User: The target is 5-aminolevulic acid synthase from Rhodobacterales, possibly just one domain of it. The site of interest spans helices, strands and loops, and the binder is an antibody Fv.

Target sequence: MGRKTMRTAGILAAVLWAGIAQAQDVPVETGVNGGSAVSLYLHPFLTPEEVSTLRVVASNEQALSLFVSSRSGHAALAVSPEDGFVRSGAPVPSAVALGDLPDAAAARMAALAECDKLRKGAAPCVVVLEVAPSS

Starting heavy and light chains: VH: EVQLVQSGAEVKKPGASVKVSCKASGYSFTSHFIHWVRQAPGQGLEWIGYINPQDGRTTYRRKFQGRVTMTADTSTSTVYMELSSLRSEDTAVYYCARDSNFSFAFFMWGQGTLVTVSS VL: DVQVTQSPSSLSASVGDRVTITCRSSQSIDDIDPINSLSWYLHKPGKAPQLLIYEASKRASGVPDRFSGSGSGTDFTLTISSLQPEDFATYYCQQSDIDLLTFGQGTKVEIK

Folding the sequences together gives this model.
């Protein structure tokens, strides 16, 4: 009997549910990471490396702490569809991660506003990751 | 374009303090940590610590604890590093550096600030 | 605390040579974890350090193809496949952790 070595990285609890939110045409993966609830919005423009990075952030407590700053509060990552956030081995100035905001709407709005100021592409920025406190 | 521009060279006496600035532009200032790294003459690179400009939280290498203070001014997109109780062995070029979105790899560096501590 | 040791401390080589520098960490580094990662820098006197390799093997933008990184766990290697005159410099590996970043002691590469 063979064993499969898990590198699950906590591949999201959402993978276990058949009821992923389909109404928005954007797959959503949800999970819990440390004391935080994490939602990944897997927009079609994301590259495989970008998706892999988001999954590491969602499942690795140490990686999340860089994104959220180890504070309780709401966070969001906004990216330009045309600029991305992990492309060609260079930083992407329009990729905006903000945390420690009072609620999800504040985090989303602040990240989107800053991303839209910095984006080079014509398409408006979108949120690709949200973080909320679990407790 | 992303830039980190540091203040000019300083000459100080032992026991004084120095405050070096690092002005950031071309990116969302509060979305990235700023690190400080120094190189003394004939020595390798030495990490001092970082500040998260989003909330002002800092982490310092133990040997600098109590002598270093980092602050951020979001209105000017500027980070400051102050080192107190200067000694001759603090003579070094001091660099600020910005991490990437999701790692502590330093893609962007300031030009460096020479701090000379001499009697 | 994590210790990071480079080898050799210095070397001399000719243009066109293949150069290999090693970096050993006292603690295992997971190359898929952006927090616990290893990077390589080039540093010339009077200039800021320049990132060459991040996450053990990924080449930073604008870095020539002759530079490559490899390794996992505790042992990492920077390779320059065909040394050029502009490649004489001191090279540093850097291990990162959330509360501590450690540079290797440096490897000076001199061109004959």
């Amino acid at each position: 009997m063979g064993r499969k070595t898990m590198r699950t990285a906590g591949i999201l609890a959402a993978v276990l549910w058949a009821g992923i939110a389909q109404a928005q045409d954007v797959p959503v993966e949800t999970g819990v990471n440390g004391g935080s609830a994490v939602s990944l919005y897997l927009h079609p423009f994301l590259t495989p490396e970008e998706v892999s990075t988001l999954r590491v952030v969602a499942s690795n407590e140490q990686a999340l702490s860089l994104f959220v700053s180890s504070r309780s509060g709401h966070a969001a990552l906004a990216v330009s569809p045309e600029d991305g956030f992990v492309r060609s081995g260079a930083p992407v100035p329009s990729a905006v991660a903000l945390g420690d905001l009072p609620d999800a709407a504040a985090a989303r709005m602040a990240a989107l506003a800053e991303c839209d100021k910095l984006r080079k592409g014509a398409a408006p920025c979108v949120v690709v990751l949200e973080v909320a406190p679990s407790s | 374009e992303v830039q980190l521009v540091q203040s000019g060279a300083e000459v100080k006496k032992p026991g004084a303090s120095v405050k070096v600035s690092c002005k950031a532009s071309g990116y969302s200032f509060t979305s990235h940590f700023i690190h400080w790294v120094r190189q003394a003459p004939g020595q390798g690179l030495e990490w001092i610590g970082y500040i998260n400009p989003q909330d002002g939280r800092t982490t310092y290498r133990r040997k600098f604890q109590g002598r270093v203070t980092m602050t951020a001014d979001t209105s000017t997109s500027t980070v400051y590093m102050e080192l107190s109780s200067l000694r001759s062995e603090d003579t070094a070029v001091y660099y600020c550096a910005r991490d990437s979105n999701f790692s502590f790899a330093f893609f962007m560096w300031g030009q460096g600030t020479l701090v000379t501590v001499s009697s | 605390d994590v210790q990071v040791t480079q080898s050799p401390s210095s070397l001399s080589a000719s243009v066109g040579d293949r150069v290999t520098i090693t970096c050993r960490s006292s603690q295992s580094i997971d190359d898929i974890d952006p927090i616990n990662s290893l990077s390589w820098y080039l540093h010339k006197p009077g200039k800021a350090p320049q990132l060459l390799i991040y996450e053990a093997s990924k080449r930073a933008s604008g870095v020539p193809d002759r530079f490559s990184g490899s390794g996992s766990g505790t042992d990492f290697t920077l390779t320059i496949s065909s040394l050029q005159p502009e490649d004489f410099a001191t090279y540093y590996c850097q291990q990162s952790d959330i509360d501590l970043l450690t540079f290797g002691q440096g490897t000076k590469v001199e061109i004959k």

How should I read a ranked series of its variants?

Advisor: Every structure and outcome here is computed, not measured, so real binding may differ. Each step compares one substitution with the parent sequence, meaning the best design so far. Residues are numbered sequentially along each chain, not by an antibody scheme.

User: Evaluate how heavy p.Ser28Asp affects the starting design.

Advisor: It probably underperforms the start, so Ser28 stays. The substitution puts a negative charge in place of a small hydroxyl side chain in CDR-H1. Neither version can be placed reliably on the target, so contacts cannot explain the difference.

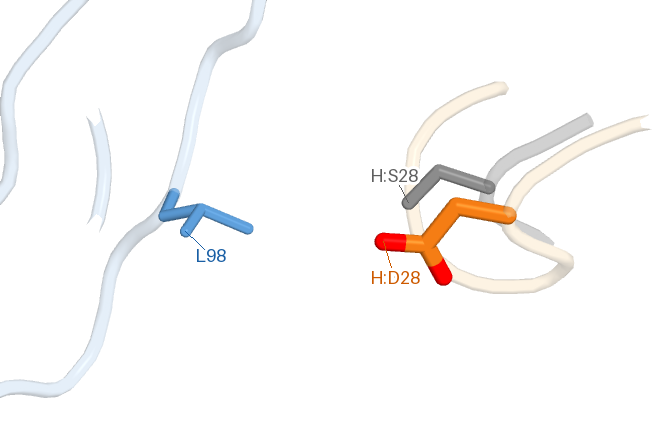
Heavy p.Ser28Asp near target Leu98, with the old binder laid onto the new pose, the old side chain in gray, the new one in orange and the target in blue. Dashes in these pictures mark polar contacts in a single prediction; the text goes by what most predictions agree on, which may be fewer bonds.

User: Tell me whether heavy p.Ser28Thr gains or loses affinity.

Advisor: It is predicted to lose affinity, and the parent sequence stands. Threonine keeps the hydroxyl and adds a methyl branch, but the binding mode remains uncertain, and so does the cause.

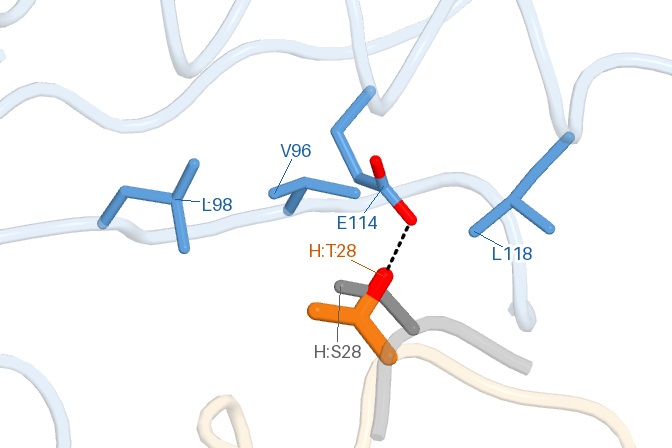
Heavy p.Ser28Thr with target Val96, Leu98, Glu114 and Leu118.

User: Is there any binding benefit from light p.Ser61Gly?

Advisor: Yes, a predicted benefit, and this variant becomes the parent sequence. The Fv now takes a well-defined position, with the backbone of light Gly61, in CDR-L2, hydrogen bonding to the backbone of target Gly89. Glycine has no side chain and allows unusual backbone angles, which may let the two loops meet.

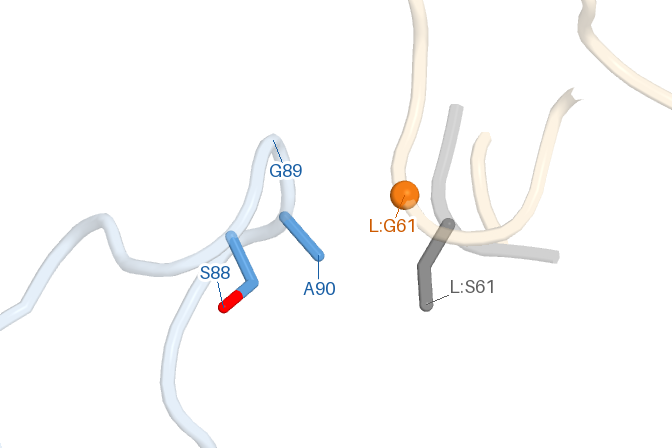
Light p.Ser61Gly with target Ser88, Gly89 and Ala90.

User: Imagine a version that differs from the parent sequence only by heavy p.Phe102Val. How does its affinity compare?

Advisor: Its expected affinity is far lower, so Phe102 is kept. This CDR-H3 ring rests against target Thr53, Val86 and Pro91, whereas the valine version has no dependable placement. Valine is also hydrophobic, but is probably too short to span that surface.

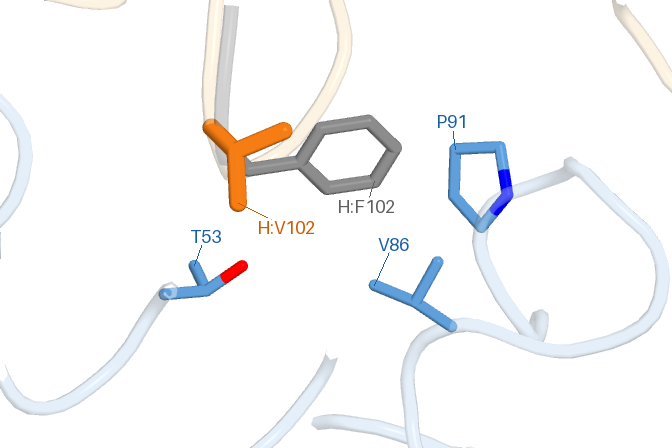
Heavy p.Phe102Val laid onto the earlier design's pose, with target Thr53, Val86 and Pro91.

User: Which better describes heavy p.Ser28Ile: a stronger binder than the parent sequence, or a weaker one?

Advisor: A much weaker one, by prediction, and it is dropped. In the parent sequence, heavy Ser28 lies against target Val96 and Glu114 and hydrogen bonds to the glutamate. With isoleucine, the arrangement of the complex becomes uncertain. Added bulk and the missing hydroxyl may both contribute.

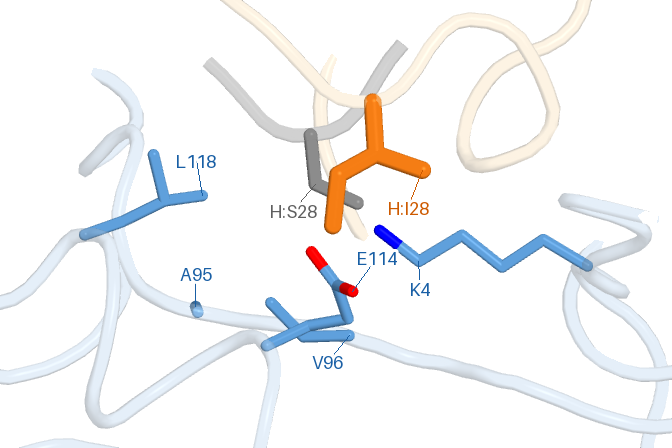
Heavy p.Ser28Ile with target Ala95, Val96, Glu114 and Leu118.

User: If we swap in light p.Ile35Pro, does the binder hold onto the target any differently?

Advisor: Yes, its modelled hold is far weaker, so Ile35 stays. This CDR-L1 isoleucine contacts Ala63 in a target helix, and the proline variant finds no clear binding mode. Proline shortens the side chain's reach and restricts the backbone, either of which could disturb the fit.

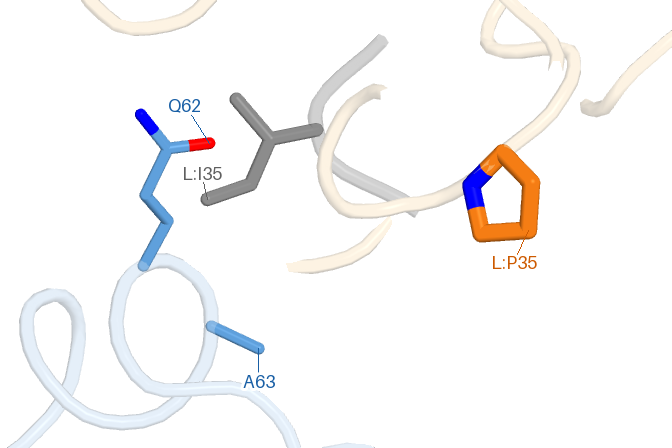
Light p.Ile35Pro laid onto the earlier design's pose, with target Gln62 and Ala63.

User: Evaluate light p.Ile35Asn against the parent sequence.

Advisor: It probably underperforms by a wide margin and is not kept. Asparagine offers a polar amide where isoleucine meets the methyl group of target Ala63, and the Fv again lacks a reliable position. Since asparagine has none of proline's rigidity, the shared problem may be the loss of a projecting hydrophobic side chain.

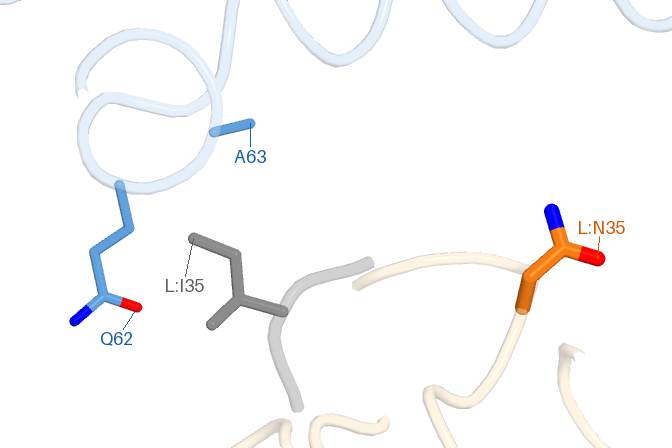
Light p.Ile35Asn laid onto the earlier design's pose, with target Gln62 and Ala63.

User: Does light p.Tyr54Val gain or lose affinity?

Advisor: It loses a great deal of predicted affinity, so Tyr54 remains. Although it is a framework residue, this tyrosine hydrogen bonds to target Glu49 and leans on target Gly89. The valine variant cannot be placed with confidence, plausibly because it has neither the broad ring nor the hydroxyl.

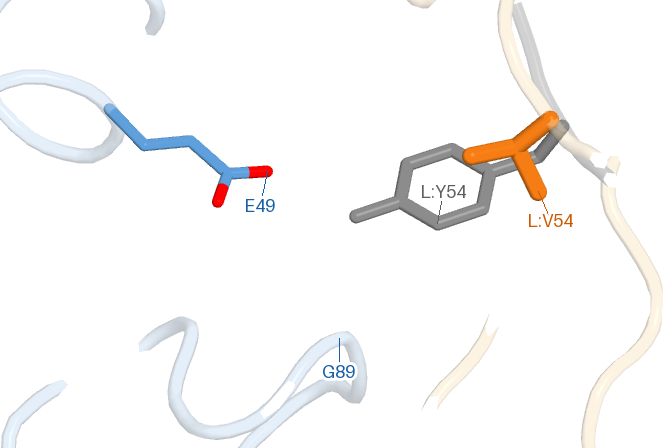
Light p.Tyr54Val laid onto the earlier design's pose, with target Glu49 and Gly89.

User: Any binding benefit from heavy p.Thr30Ile?

Advisor: Yes, a computed benefit, and it is carried forward. Threonine at this CDR-H1 position only grazes target Ala97 and Leu98, while isoleucine settles against Leu98, a natural partner for a nonpolar side chain.

Elsewhere, light Asp33 gains contact with target Val56, but heavy Ser31 and Gln54 lose their hydrogen bonds to the backbone of target Ala97. The added packing seems to outweigh those losses.

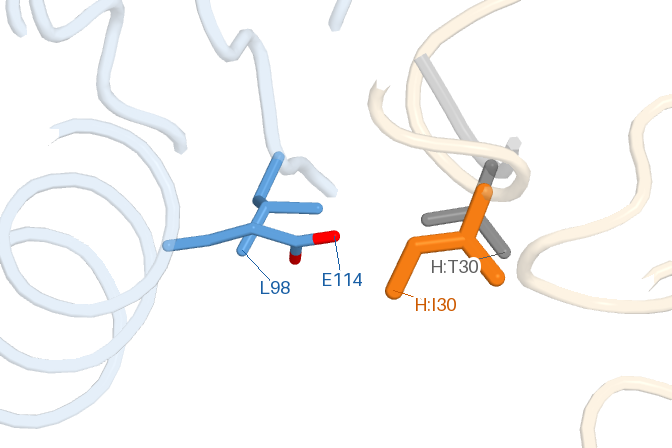
Heavy p.Thr30Ile with target Leu98 and Glu114.

User: Suppose the only change to this parent sequence is heavy p.Ser28Arg. How does affinity compare?

Advisor: It is predicted to be far lower, so serine stays. Heavy Ser28 contacts target Val96 and hydrogen bonds to Glu114, whereas arginine merely brushes target Leu98 and Glu114, forming no salt bridge.

The Fv also shifts. Heavy Ile30, Ser31 and Gln54 lose their packing against target Leu98, Ala97 and Gly99, respectively, and heavy Arg57 approaches the similarly charged target Arg71. A complementary charge apparently cannot compensate for a side chain that fits poorly.

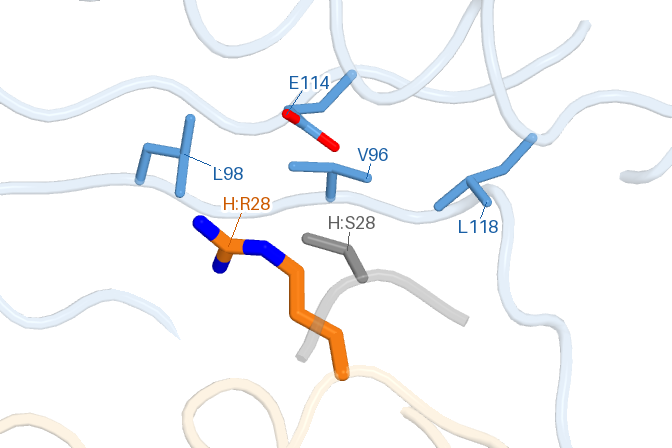
Heavy p.Ser28Arg with target Val96, Leu98, Glu114 and Leu118.

User: Is the light p.Tyr54Leu variant a stronger binder or a weaker one?

Advisor: A weaker one in the predictions, so tyrosine is retained. Leucine gives up the hydrogen bond to target Glu49 and hardly reaches Gly89. Heavy Phe107 now meets that glycine, light Gly61 moves its backbone bond from target Gly89 to Ser88, and light Asp33 leaves target Val56. Together with the valine result, this suggests that hydrophobicity alone cannot replace tyrosine's ring and hydroxyl.

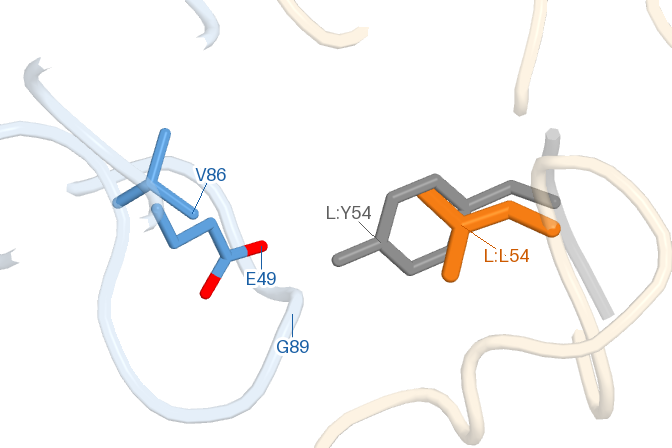
Light p.Tyr54Leu with target Glu49, Val86 and Gly89.

User: With heavy p.Asn101Ile swapped in, does the binder hold on any differently?

Advisor: Yes, it is expected to hold on better, and it becomes the parent sequence. Asparagine at this CDR-H3 position skims target Phe67, Leu77, Ala95 and Ala97. Isoleucine touches the same residues and Leu66, still lightly. All are nonpolar, so the gain may come from removing a polar amide from greasy surroundings.

Heavy Ser31 also recovers its bond to the backbone of target Ala97, while light Asp33 and Ile35 lose contact with target Val56 and Leu66, respectively.

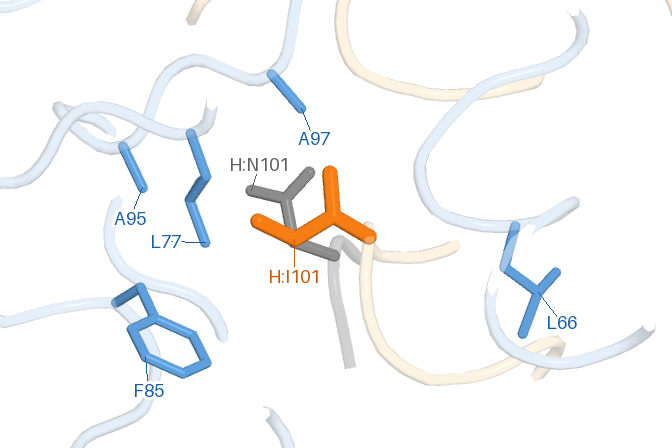
Heavy p.Asn101Ile with target Leu66, Leu77, Phe85, Ala95 and Ala97.

User: Evaluate heavy p.Ser28Asp in this new background.

Advisor: It probably underperforms the parent sequence and is set aside. Here serine makes only glancing contact with target Pro93, Ala95, Val96, Glu114 and Leu118. Aspartate sits against Val96 but brings its negative charge near Glu114.

Heavy Arg57 gains a hydrogen bond to the backbone of target Ser65, while light Glu55 comes close to target Glu49, another pairing of acids. Repulsion is a plausible cost, though neutral and positive replacements also fare poorly, so serine's small size may matter too.

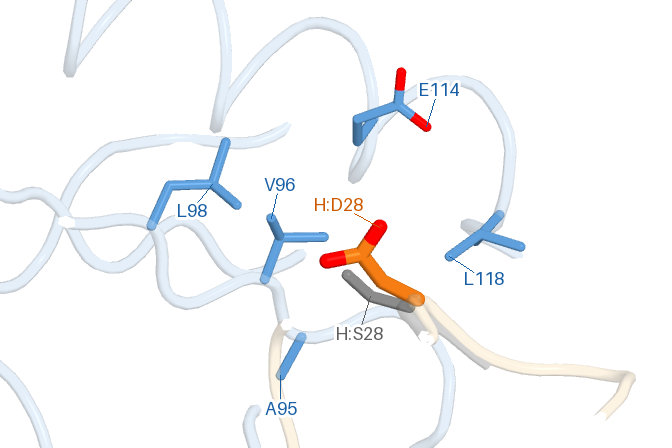
Heavy p.Ser28Asp with target Ala95, Val96, Leu98, Glu114 and Leu118.

User: Tell me whether heavy p.Gln54Arg gains or loses affinity.

Advisor: Neither; predicted affinity is about the same, and Gln54 stays. This CDR-H2 glutamine rests on target Leu98 and hydrogen bonds to the backbone of Gly99. Arginine instead bonds to the backbone of target Phe67, contacts Gly99 and forms a salt bridge with Asp100, while light Ile35 regains target Leu66. The new interactions appear to be worth roughly as much as those they replace.

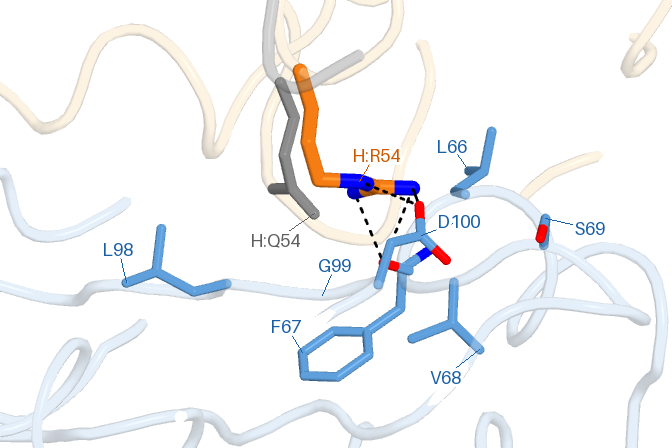
Heavy p.Gln54Arg with target Phe67, Leu98, Gly99 and Asp100.

User: Does light p.Pro34Leu bring any binding benefit?

Advisor: No real benefit or harm is predicted, so the parent sequence keeps Pro34. In CDR-L1, proline lies against target Val56 and Asn60, and leucine against Thr53 and Val56. Light Ile35 also picks up target Leu66, and light Asn36 hydrogen bonds to target Gln62, without a net gain. Either nonpolar residue seems adequate beside Val56.

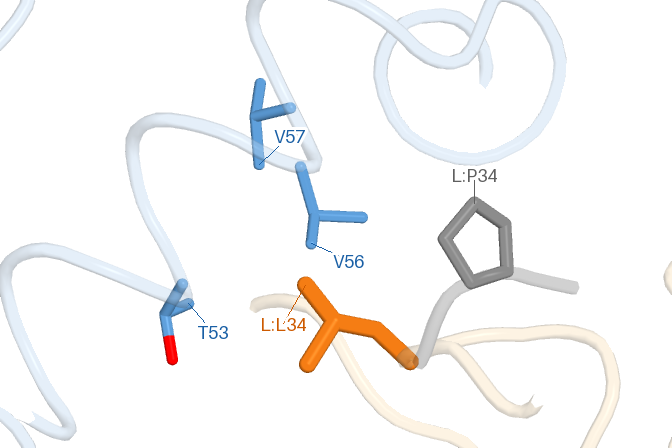
Light p.Pro34Leu, the old binder laid onto the new pose, with target Thr53, Val56 and Val57.

User: Imagine changing only heavy p.Ile30Arg. How does affinity compare?

Advisor: Its modelled affinity is higher, and the substitution is kept. Arginine preserves isoleucine's contact with target Leu98 and adds a salt bridge to Glu114. Its hydrocarbon stem probably serves the leucine while its charged tip reaches the acid.

Heavy Arg57 also gains contact with target Ser69, and light Ile35 with target Leu66, although light Glu55 moves near the like charge of target Glu49.

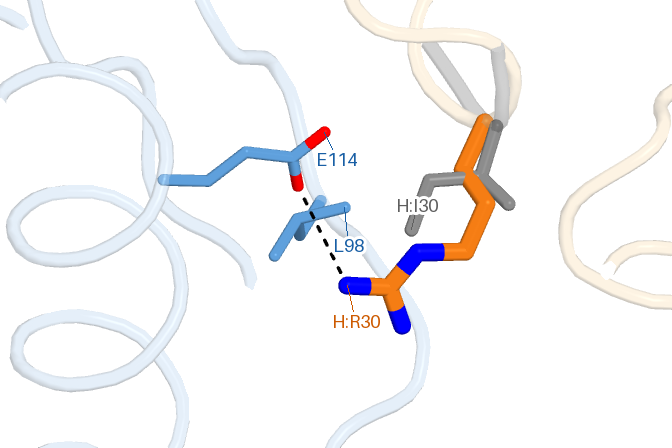
Heavy p.Ile30Arg with target Leu98 and Glu114.

User: Which design ranks best overall?

Advisor: The one combining light p.Ser61Gly, heavy p.Asn101Ile and heavy p.Thr30Arg, the last by way of isoleucine. It is predicted to bind far better than the start, with a confidently modelled interface.

Its sequences are: VH: EVQLVQSGAEVKKPGASVKVSCKASGYSFRSHFIHWVRQAPGQGLEWIGYINPQDGRTTYRRKFQGRVTMTADTSTSTVYMELSSLRSEDTAVYYCARDSIFSFAFFMWGQGTLVTVSS VL: DVQVTQSPSSLSASVGDRVTITCRSSQSIDDIDPINSLSWYLHKPGKAPQLLIYEASKRAGGVPDRFSGSGSGTDFTLTISSLQPEDFATYYCQQSDIDLLTFGQGTKVEIK

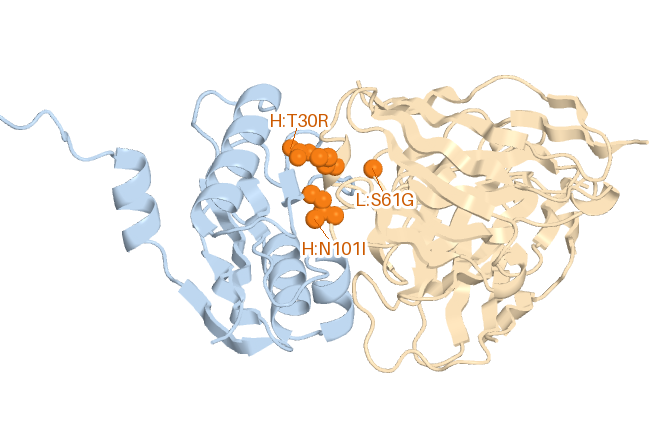
The whole final complex, with the target in pale blue, the binder in pale orange and side chains that differ from the start as orange spheres.

User: What does this target want from a binder?

Advisor: The predictions favor a hydrophobic CDR-H3. In the final design, aromatic heavy Phe102 meets target Thr53, Val57, Phe67 and Leu77, and nonpolar heavy Ile101 covers target Ala95 and Ala97. Hydrophobic light Ile35 extends the packing to target Ala63 and Leu66. Heavy Phe33 and Phe104 also contact Leu66, though no substitution tests them.

Around that patch, they favor a small serine at heavy 28 and a long, positive arginine at heavy 30, both engaging target Glu114. On the light chain, they favor Tyr54 to link target Glu49 and Gly89, and Gly61 for its backbone bond to Gly89. Heavy 54 tolerates arginine, and light 34 tolerates leucine.

They argue against enlarging or charging heavy Ser28, trading the rings of heavy Phe102 or light Tyr54 for smaller aliphatic side chains, and putting proline or polar asparagine at light 35.